Q: The target is a Vibrio MliC family protein: MKNGLFVFLSATLLLAGCSQTLTGSDAPLLQHYQCAAGGSFDVSYPDQQSALLRVGGKQYTLLQVPAASGVKYVLDDKSNPQSVMLHTKGDEATLELSSTFYKACKIQ
The starting binder is a nanobody: EVQVVESGGGLVQPGGSLRLSCAASGFSPGVEIPLMGWYRQAPGNQHERVAIIAISGRTKYPDSVKGRFTISRDNAKNTGYLQMNSLKSEDTAVYYCATVNWDSEYGYNRYWGQGTQVTVSS

The two are predicted to dock like this:
Amino acid sequence: MKNGLFVFLSATLLLAGCSQTLTGSDAPLLQHYQCAAGGSFDVSYPDQQSALLRVGGKQYTLLQVPAASGVKYVLDDKSNPQSVMLHTKGDEATLELSSTFYKACKIQ
Amino acid sequence: EVQVVESGGGLVQPGGSLRLSCAASGFSPGVEIPLMGWYRQAPGNQHERVAIIAISGRTKYPDSVKGRFTISRDNAKNTGYLQMNSLKSEDTAVYYCATVNWDSEYGYNRYWGQGTQVTVSS
Repeated sequence: MKNGLFVFLSATLLLAGCSQTLTGSDAPLLQHYQCAAGGSFDVSYPDQQSALLRVGGKQYTLLQVPAASGVKYVLDDKSNPQSVMLHTKGDEATLELSSTFYKACKIQ
Repeated sequence: EVQVVESGGGLVQPGGSLRLSCAASGFSPGVEIPLMGWYRQAPGNQHERVAIIAISGRTKYPDSVKGRFTISRDNAKNTGYLQMNSLKSEDTAVYYCATVNWDSEYGYNRYWGQGTQVTVSS
């Protein structure tokens, strides 16, 4: 909706607003988890409410959900988000992939 | 080459609204963008995430904007949007769009736009 034209000069803009910018590209740090019973996976955390999981040559986008302790992420899928669940606490993690469990996993 | 371009910033009075757009291009055919997000940086501050949206349409917001800002995306156009309502002077910042893409060789890349200025002032 065009709500009419406003003309407002940027007299309120401060020089400090140009002191730092986000530009270009970056690669989120991959965290490698090695699990006690065997198996491993990689996770990148673009922010605190999302995770990008790589396991078994497959890639999964996960979103944070409430957890009683640590941080829990579930699959970005409308029908079956519980088919992939990642739970982290400190440098430890567990991953449930369908019915397969990766337990006692630690950042290497 | 991948490019991310924001638009829609400007000057607005407190209580007003703005809608930002984020056009992402330059991907290989068939590449999906699992996550798009909006971040902001005010003078003298660290940057802050204000919204993320996943390819399924699910979203996350910090408490500072929840209920006032709405992120959306058009997957066919690789375009994201941020509807900002009930704007406050504290929302004054440069707003950046970011995409997180699968098209890196063995990892993920995040691509940032150049930013668009939003100024909330009477």
Where do they meet?

A: The nanobody covers target strands bearing Leu52, Gln59, Thr61 and Leu63, and loops bearing Pro46, Asp47 and Asp76. Its three binding loops, CDR1 to CDR3, take part along with some framework. Numbering is sequential along each chain, not by an antibody scheme. All structures and effects of changes are computed predictions, not measurements.

Q: Is Tyr106Trp/Arg110Ile predicted to bind less or more avidly than the start?

A: Far less avidly. In CDR3, Arg110 forms a salt bridge with target Asp26 and hydrogen-bonds to the backbone of target Pro46, while Tyr106 only grazes target Leu30. The variant cannot be placed reliably. Isoleucine cannot make those side-chain bonds, a plausible cause, though the tryptophan may contribute.

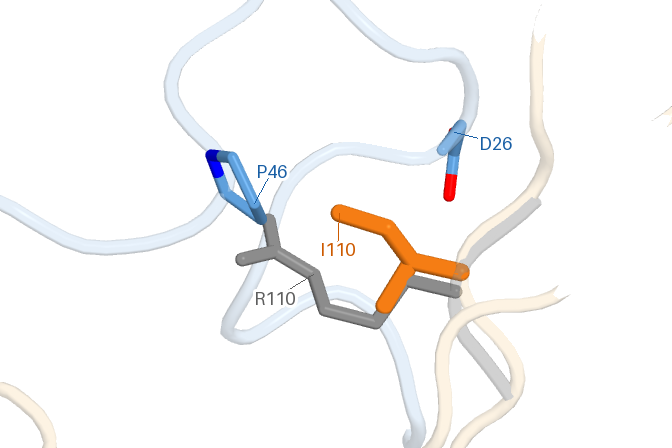
Arg110Ile beside target Asp26 and Pro46, with the old side chain gray, the new one orange and target residues blue. Throughout, dashed lines are the polar contacts of just the one model drawn; the description keeps to bonds found in a majority of the models.

Q: Does Ile55Ser/Arg58Leu improve binding?

A: No, predicted binding stays about the same. In CDR2, Leu58 keeps arginine's contact with target Leu63 but loses its hydrogen bond to the target's Leu75 backbone. Ser55 gives up a faint touch on target Asp76. The binder shifts, shedding some packing by its Leu35 and Ile52.

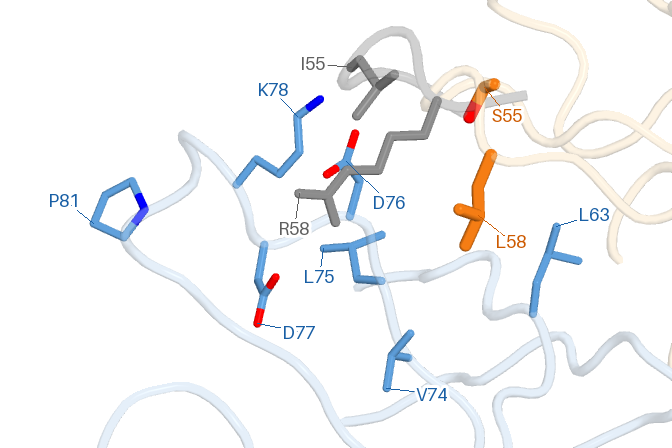
Ile55Ser/Arg58Leu with target Leu63, Leu75 and Asp76.

Q: Would Ile52Ser/Trp102Gln help or hurt?

A: It is predicted to hurt badly. The binder's Ile52 rests on target Asp47 and Gln49, and its Trp102 on target Leu52 and Gln59. With smaller, polar replacements, no dependable arrangement emerges, probably because too much nonpolar surface is gone.

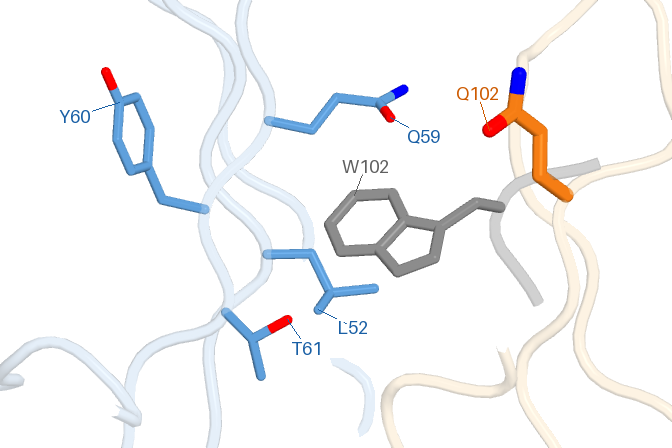
Trp102Gln laid onto the earlier pose, with target Leu52 and Gln59.

Q: Should Trp102Thr/Tyr106Asp/Tyr111Asn bind less or more avidly?

A: Less avidly, by prediction. In a shifted pose, Asp106 makes a backbone hydrogen bond to target Arg54, and Asn111 trades packing on target Ser25 for a hydrogen bond. Thr102, however, hardly reaches target Gln59 and leaves target Leu52. The polar gains apparently cannot replace the aromatic packing.

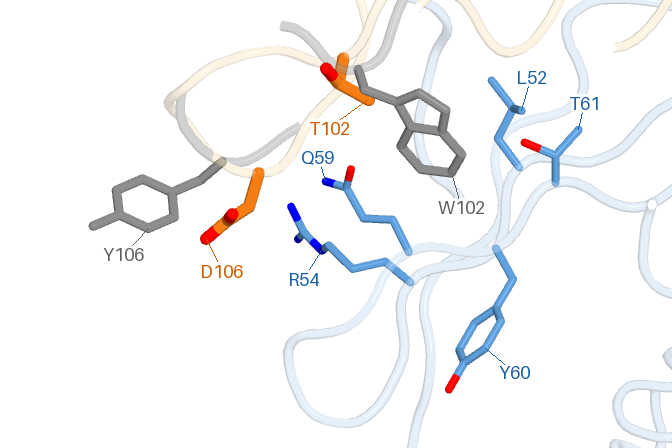
Trp102Thr and Tyr106Asp with target Leu52, Arg54 and Gln59.

Q: Does Arg58Leu/Arg110Lys make it bind better?

A: Yes, predicted binding goes up, and this becomes the parent sequence, on which trials build until something beats it. Leu58 lies against target Leu63 and Asp76. Lys110 keeps the bond to the target's Pro46 backbone but releases target Asp26. The binder resettles, and its framework Tyr39 hydrogen-bonds to target Asp47. The new seating may matter more than the lost salt bridge, though neither change is isolated.

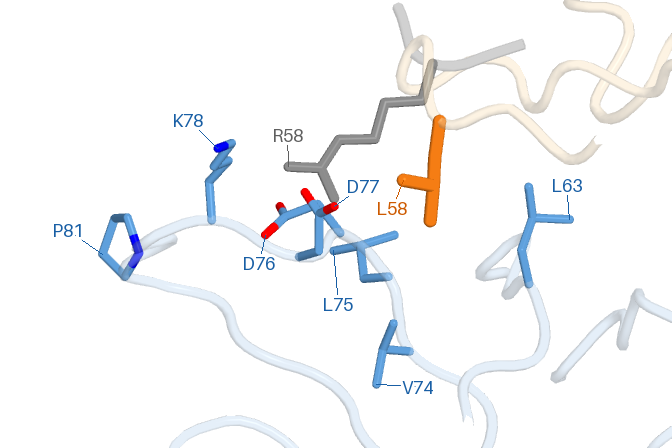
Arg58Leu with target Leu63, Val74 and Asp76.

Q: Would Val100Arg/Tyr108Trp help or hurt the interaction?

A: Hurt, severely, in the prediction. In the parent sequence, Val100 and Tyr108 both sit against target Pro46, with Tyr108 also on target Ser44 and Tyr45. The variant has no trustworthy placement, suggesting that this patch cannot accommodate the added bulk or charge.

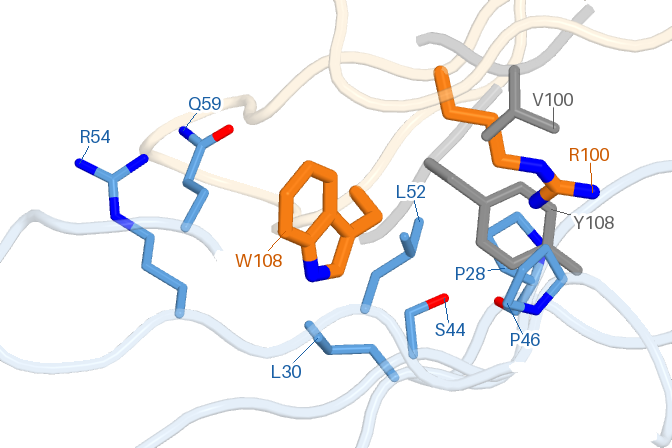
Val100Arg/Tyr108Trp with target Ser44, Pro46 and Leu52.

Q: Is Pro34Ala/Trp102Leu expected to bind less or more avidly?

A: Less avidly. In CDR1, Ala34 still meets target Thr61 as proline does. But where Trp102 spans target Leu52, Leu53, Gln59 and Tyr60, leucine reaches only Leu52 and Gln59. Losing the broad ring is the likelier cause.

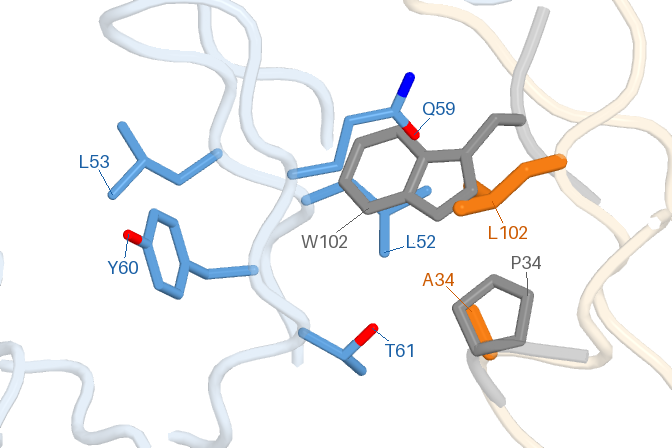
Pro34Ala/Trp102Leu with target Leu52, Gln59 and Thr61.

Q: Does Leu58Arg/Asn109Thr/Lys110Arg strengthen binding?

A: No, it is predicted to bind far worse. The restored arginines recover their bonds to target Leu75 and Asp26, while the binder's Tyr39 loses target Asp47. Undoing the earlier gain probably explains part of the drop. Thr109, the only difference from the start, skims target Ser25 through Pro28 and may add a cost of its own.

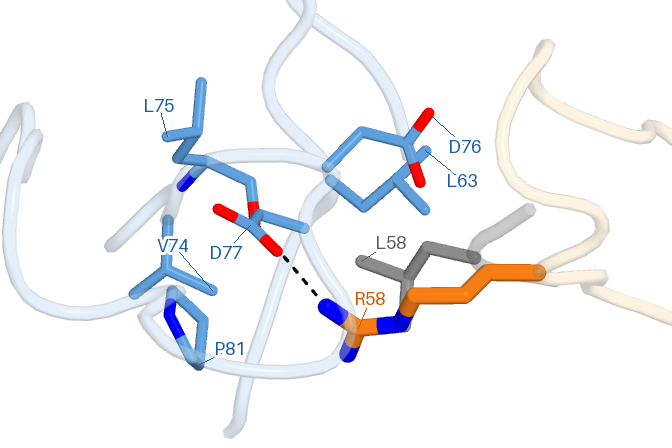
Leu58Arg with target Leu63, Leu75 and Asp76.

Q: Would Leu58Tyr/Lys110Leu help or hurt?

A: It hurts modelled binding greatly, leaving the binder's placement uncertain. Leucine at 110 lacks the amine to bond with the target's Pro46 backbone, and tyrosine may be too large where Leu58 meets target Leu63 and Asp76. Either could be responsible.

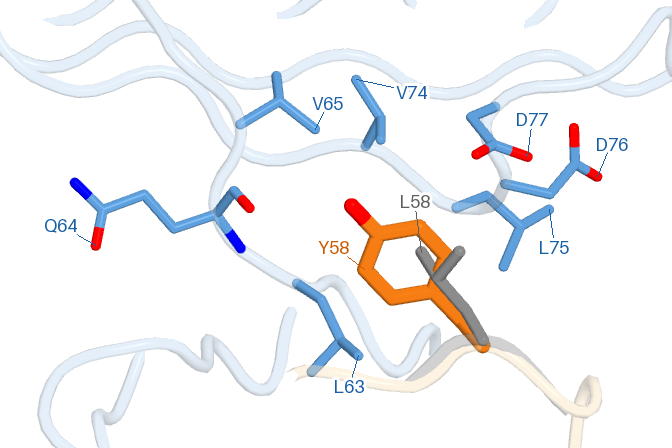
Leu58Tyr laid onto the earlier pose, with target Leu63, Val74 and Asp76.

Q: Does Trp102Leu/Glu105Ser bind less or more avidly than the parent sequence?

A: Less avidly, as computed. Binder position 105 brushes target Leu30 either way, whereas Leu102 retains only target Gln59 among tryptophan's partners. This again points to the value of a large, flat side chain across these strands.

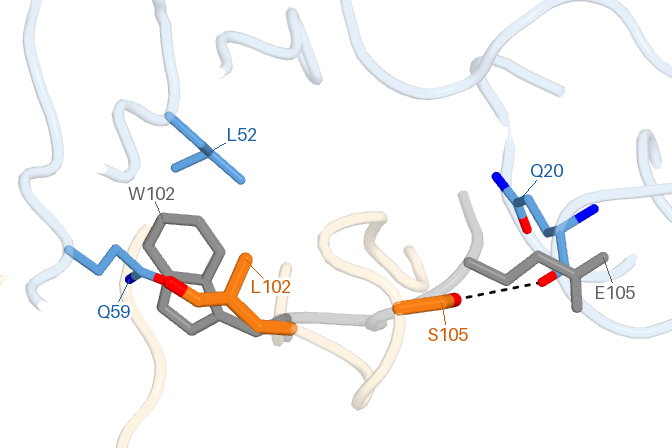
Trp102Leu/Glu105Ser with target Leu52 and Gln59, the old binder laid onto the new pose.

Q: Does Pro34Ala/Thr59Ala/Ser104Thr bind better?

A: No, expected binding is about level. Ala34 exchanges packing on target Thr61 for a backbone hydrogen bond, plausible because alanine has the amide hydrogen that proline lacks. The binder's Leu35 loses target Pro46, and its positions 59 and 104 remain marginal.

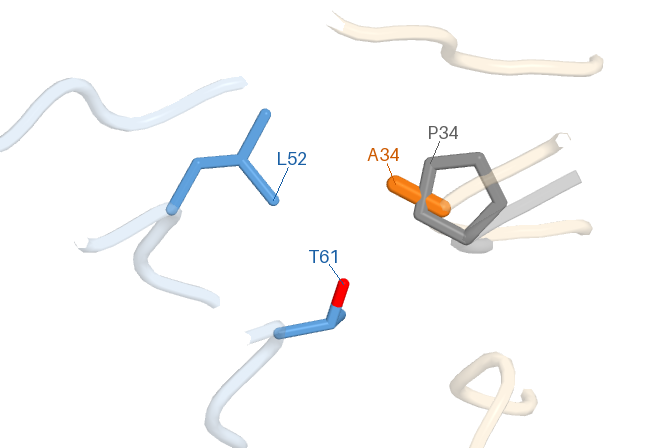
Pro34Ala with target Leu52 and Thr61.

Q: Would Ser104Arg/Gly107Arg help or hurt?

A: Hurt, by a wide predicted margin. Ser104 lies lightly against target Leu30 and Arg54, and Gly107 against target Leu30, Ser44 and Leu52. Neither arginine finds a firm partner, and the binder's Leu35, Ile52 and Trp102 lose some packing. Bulky positive groups may be unwelcome near target Arg54.

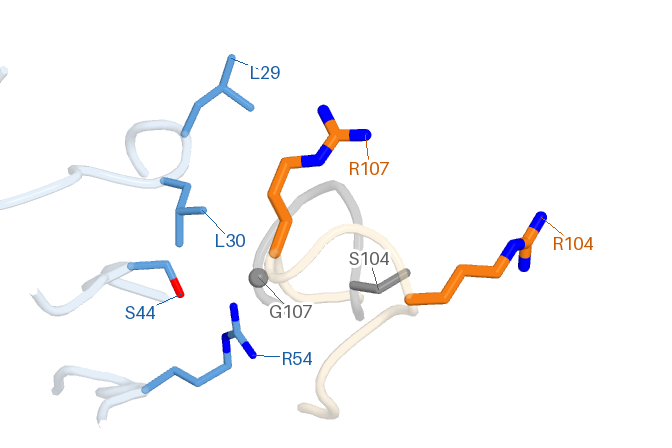
Ser104Arg/Gly107Arg with target Leu30, Ser44 and Arg54.

Q: Is Ser56Phe/Glu105Leu/Gly107Val predicted to bind less or more avidly?

A: Much less avidly, with no reliable bound structure. Phenylalanine removes the Ser56 hydroxyl that bonds to the target's Leu75 backbone. Glu105 and Gly107 scarcely touch the target, but valine might strain a loop shape that glycine permits. The effects cannot be separated.

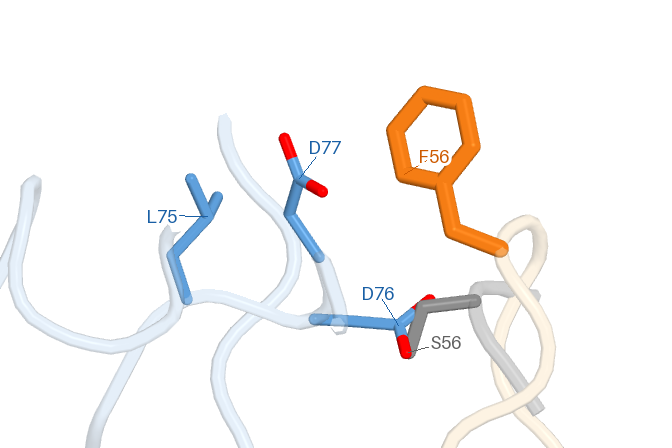
Ser56Phe with target Leu75, Asp76 and Asp77.

Q: Does Leu58Thr/Thr59Glu/Tyr106Gln improve binding?

A: No, the prediction hardly moves. Thr58 holds target Leu63 but not Asp76, Glu59 has no lasting contact, and Gln106 settles on target Pro28. The binder shifts so that its Ala54 and Ile55 engage target Asp76, perhaps compensating.

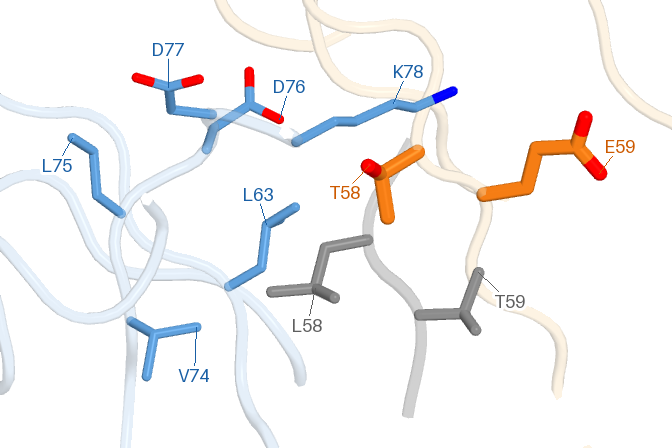
Leu58Thr and Thr59Glu with target Leu63 and Asp76.

Q: Would Pro34Ala/Ile55Pro help or hurt?

A: It is predicted to help, and becomes the parent sequence. Ala34 makes its backbone bond to target Thr61 and also meets target Leu52. Pro55 presses on that same threonine, which isoleucine only grazes. Since earlier trials containing Pro34Ala bring no gain, Pro55 or the pairing probably matters, possibly by stiffening CDR2.

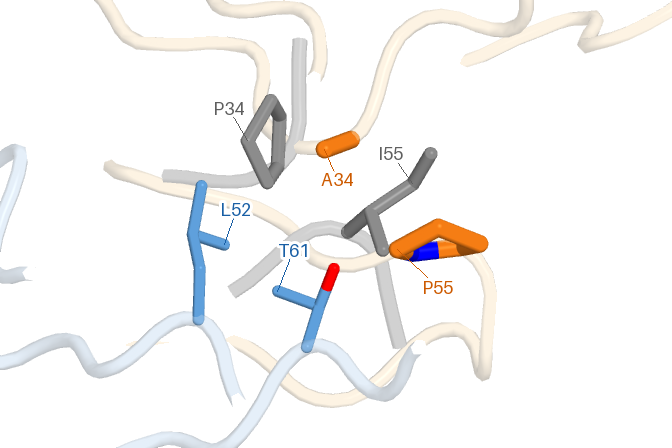
Pro34Ala/Ile55Pro with target Leu52 and Thr61.

Q: Should Pro29Ser/Tyr106Pro bind less or more avidly?

A: About equally, by prediction. Binder position 29 has no stable contact either way. Pro106 sits more firmly on target Leu30 than tyrosine and makes a backbone bond to target Arg54, which also gains a salt bridge from binder Glu105. Packing lost by the binder's Ile52 and Trp102 may offset this.

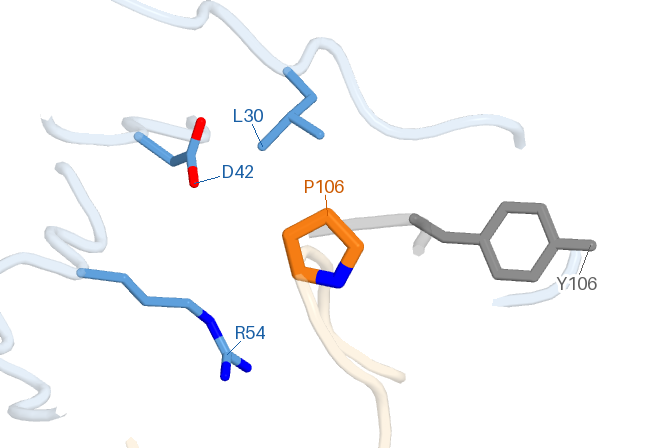
Tyr106Pro with target Leu30 and Arg54, the old binder laid onto the new pose.

Q: Does Trp102Leu/Tyr108Leu make it bind better?

A: No, computed binding falls sharply. Leu102 loses target Leu53 and Tyr60, and Leu108 loses target Pro28 and Tyr45. As the binder moves, its Lys110 releases target Pro46 and its Ile52 leaves target Asp47 and Gln49. Hydrophobicity without the rings' reach seems insufficient.

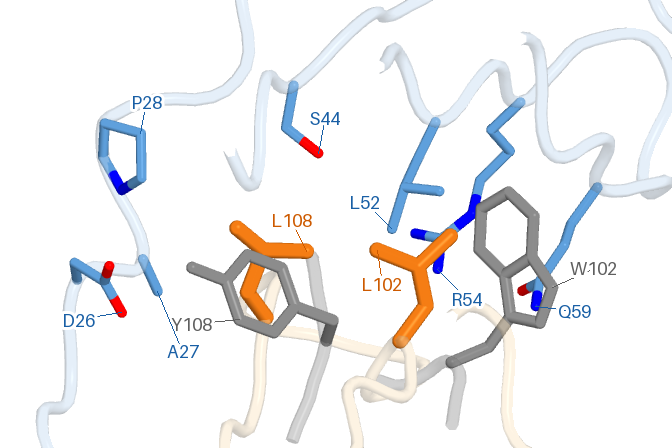
Trp102Leu/Tyr108Leu with target Pro28, Ser44, Leu52 and Gln59.

Q: Would Lys60Ser/Asn101His/Tyr106Pro help or hurt?

A: Help, according to the prediction, making this the parent sequence. Pro106 again engages target Leu30 and Arg54, and that arginine also gains the binder's Glu105 salt bridge and a Gly107 backbone bond. Ser60 surrenders lysine's bond to target Gln64 and most of its contact with target Gln49 and Leu63, while binder Ile52 now reaches that leucine. His101 has no persistent contact. Because Pro29Ser/Tyr106Pro is neutral, Ser60 or His101 may help the binder settle, but the contacts do not say which.

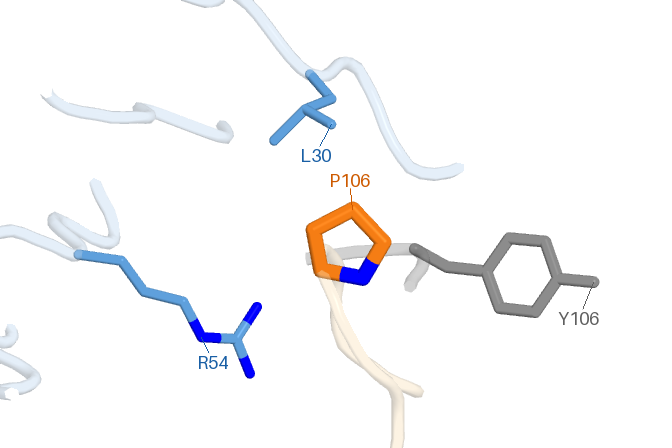
Tyr106Pro beside target Leu30 and Arg54, with the old binder laid onto the new pose.

Q: Is Ser56Asp/Trp102Tyr/Lys110Gly expected to bind less or more avidly?

A: Far less avidly, and no convincing complex emerges. Aspartate replaces serine's hydrogen bond donor near target Leu75 with a charge that target Asp76 and Asp77 may repel. Tyrosine offers a smaller ring to target Leu52, Arg54 and Gln59, and glycine has no side chain to reach target Pro46. Any of these could contribute.

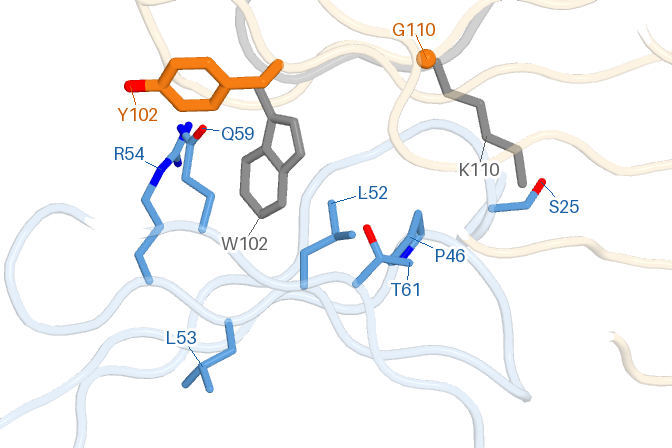
Trp102Tyr and Lys110Gly laid onto the earlier pose, with target Pro46, Leu52 and Gln59.

Q: Which design is best overall?

A: The one carrying Pro34Ala/Ile55Pro/Arg58Leu/Lys60Ser/Asn101His/Tyr106Pro/Arg110Lys. It is predicted to bind far better than the start, with a confidently modelled interface.
Its sequence is: EVQVVESGGGLVQPGGSLRLSCAASGFSPGVEIALMGWYRQAPGNQHERVAIIAPSGLTSYPDSVKGRFTISRDNAKNTGYLQMNSLKSEDTAVYYCATVHWDSEPGYNKYWGQGTQVTVSS

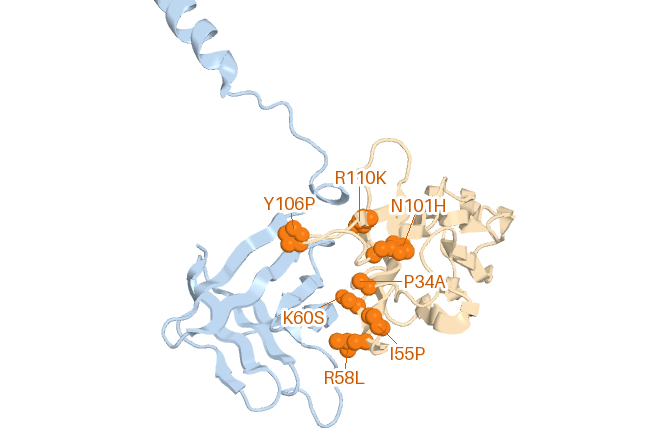
The whole final complex, target pale blue and binder pale orange, with side chains that differ from the start as orange spheres.

Q: What does this target want from a binder?

A: The predictions favor broad aromatics on its strands: Trp102 over target Leu52 and Gln59, and Tyr108 over target Ser44 and the adjoining Pro46. That proline also takes packing from compact Val100 and a backbone hydrogen bond from Lys110.

They favor Ala34 and Pro55 at target Thr61, nonpolar Ile52, Ala54 and Leu58 around target Leu63, and a small donor, Ser56, at target Leu75. Charged target residues get complementary partners: framework Tyr39 and Arg49 for target Asp47, and Glu105 with the backbone around Pro106 for target Arg54.

They disfavor shrinking Trp102, removing the donor at 110, and crowding binder positions 100 or 107. Because the changes come in groups, these preferences are inferences, but added polar bonds seem a poor trade for lost aromatic packing.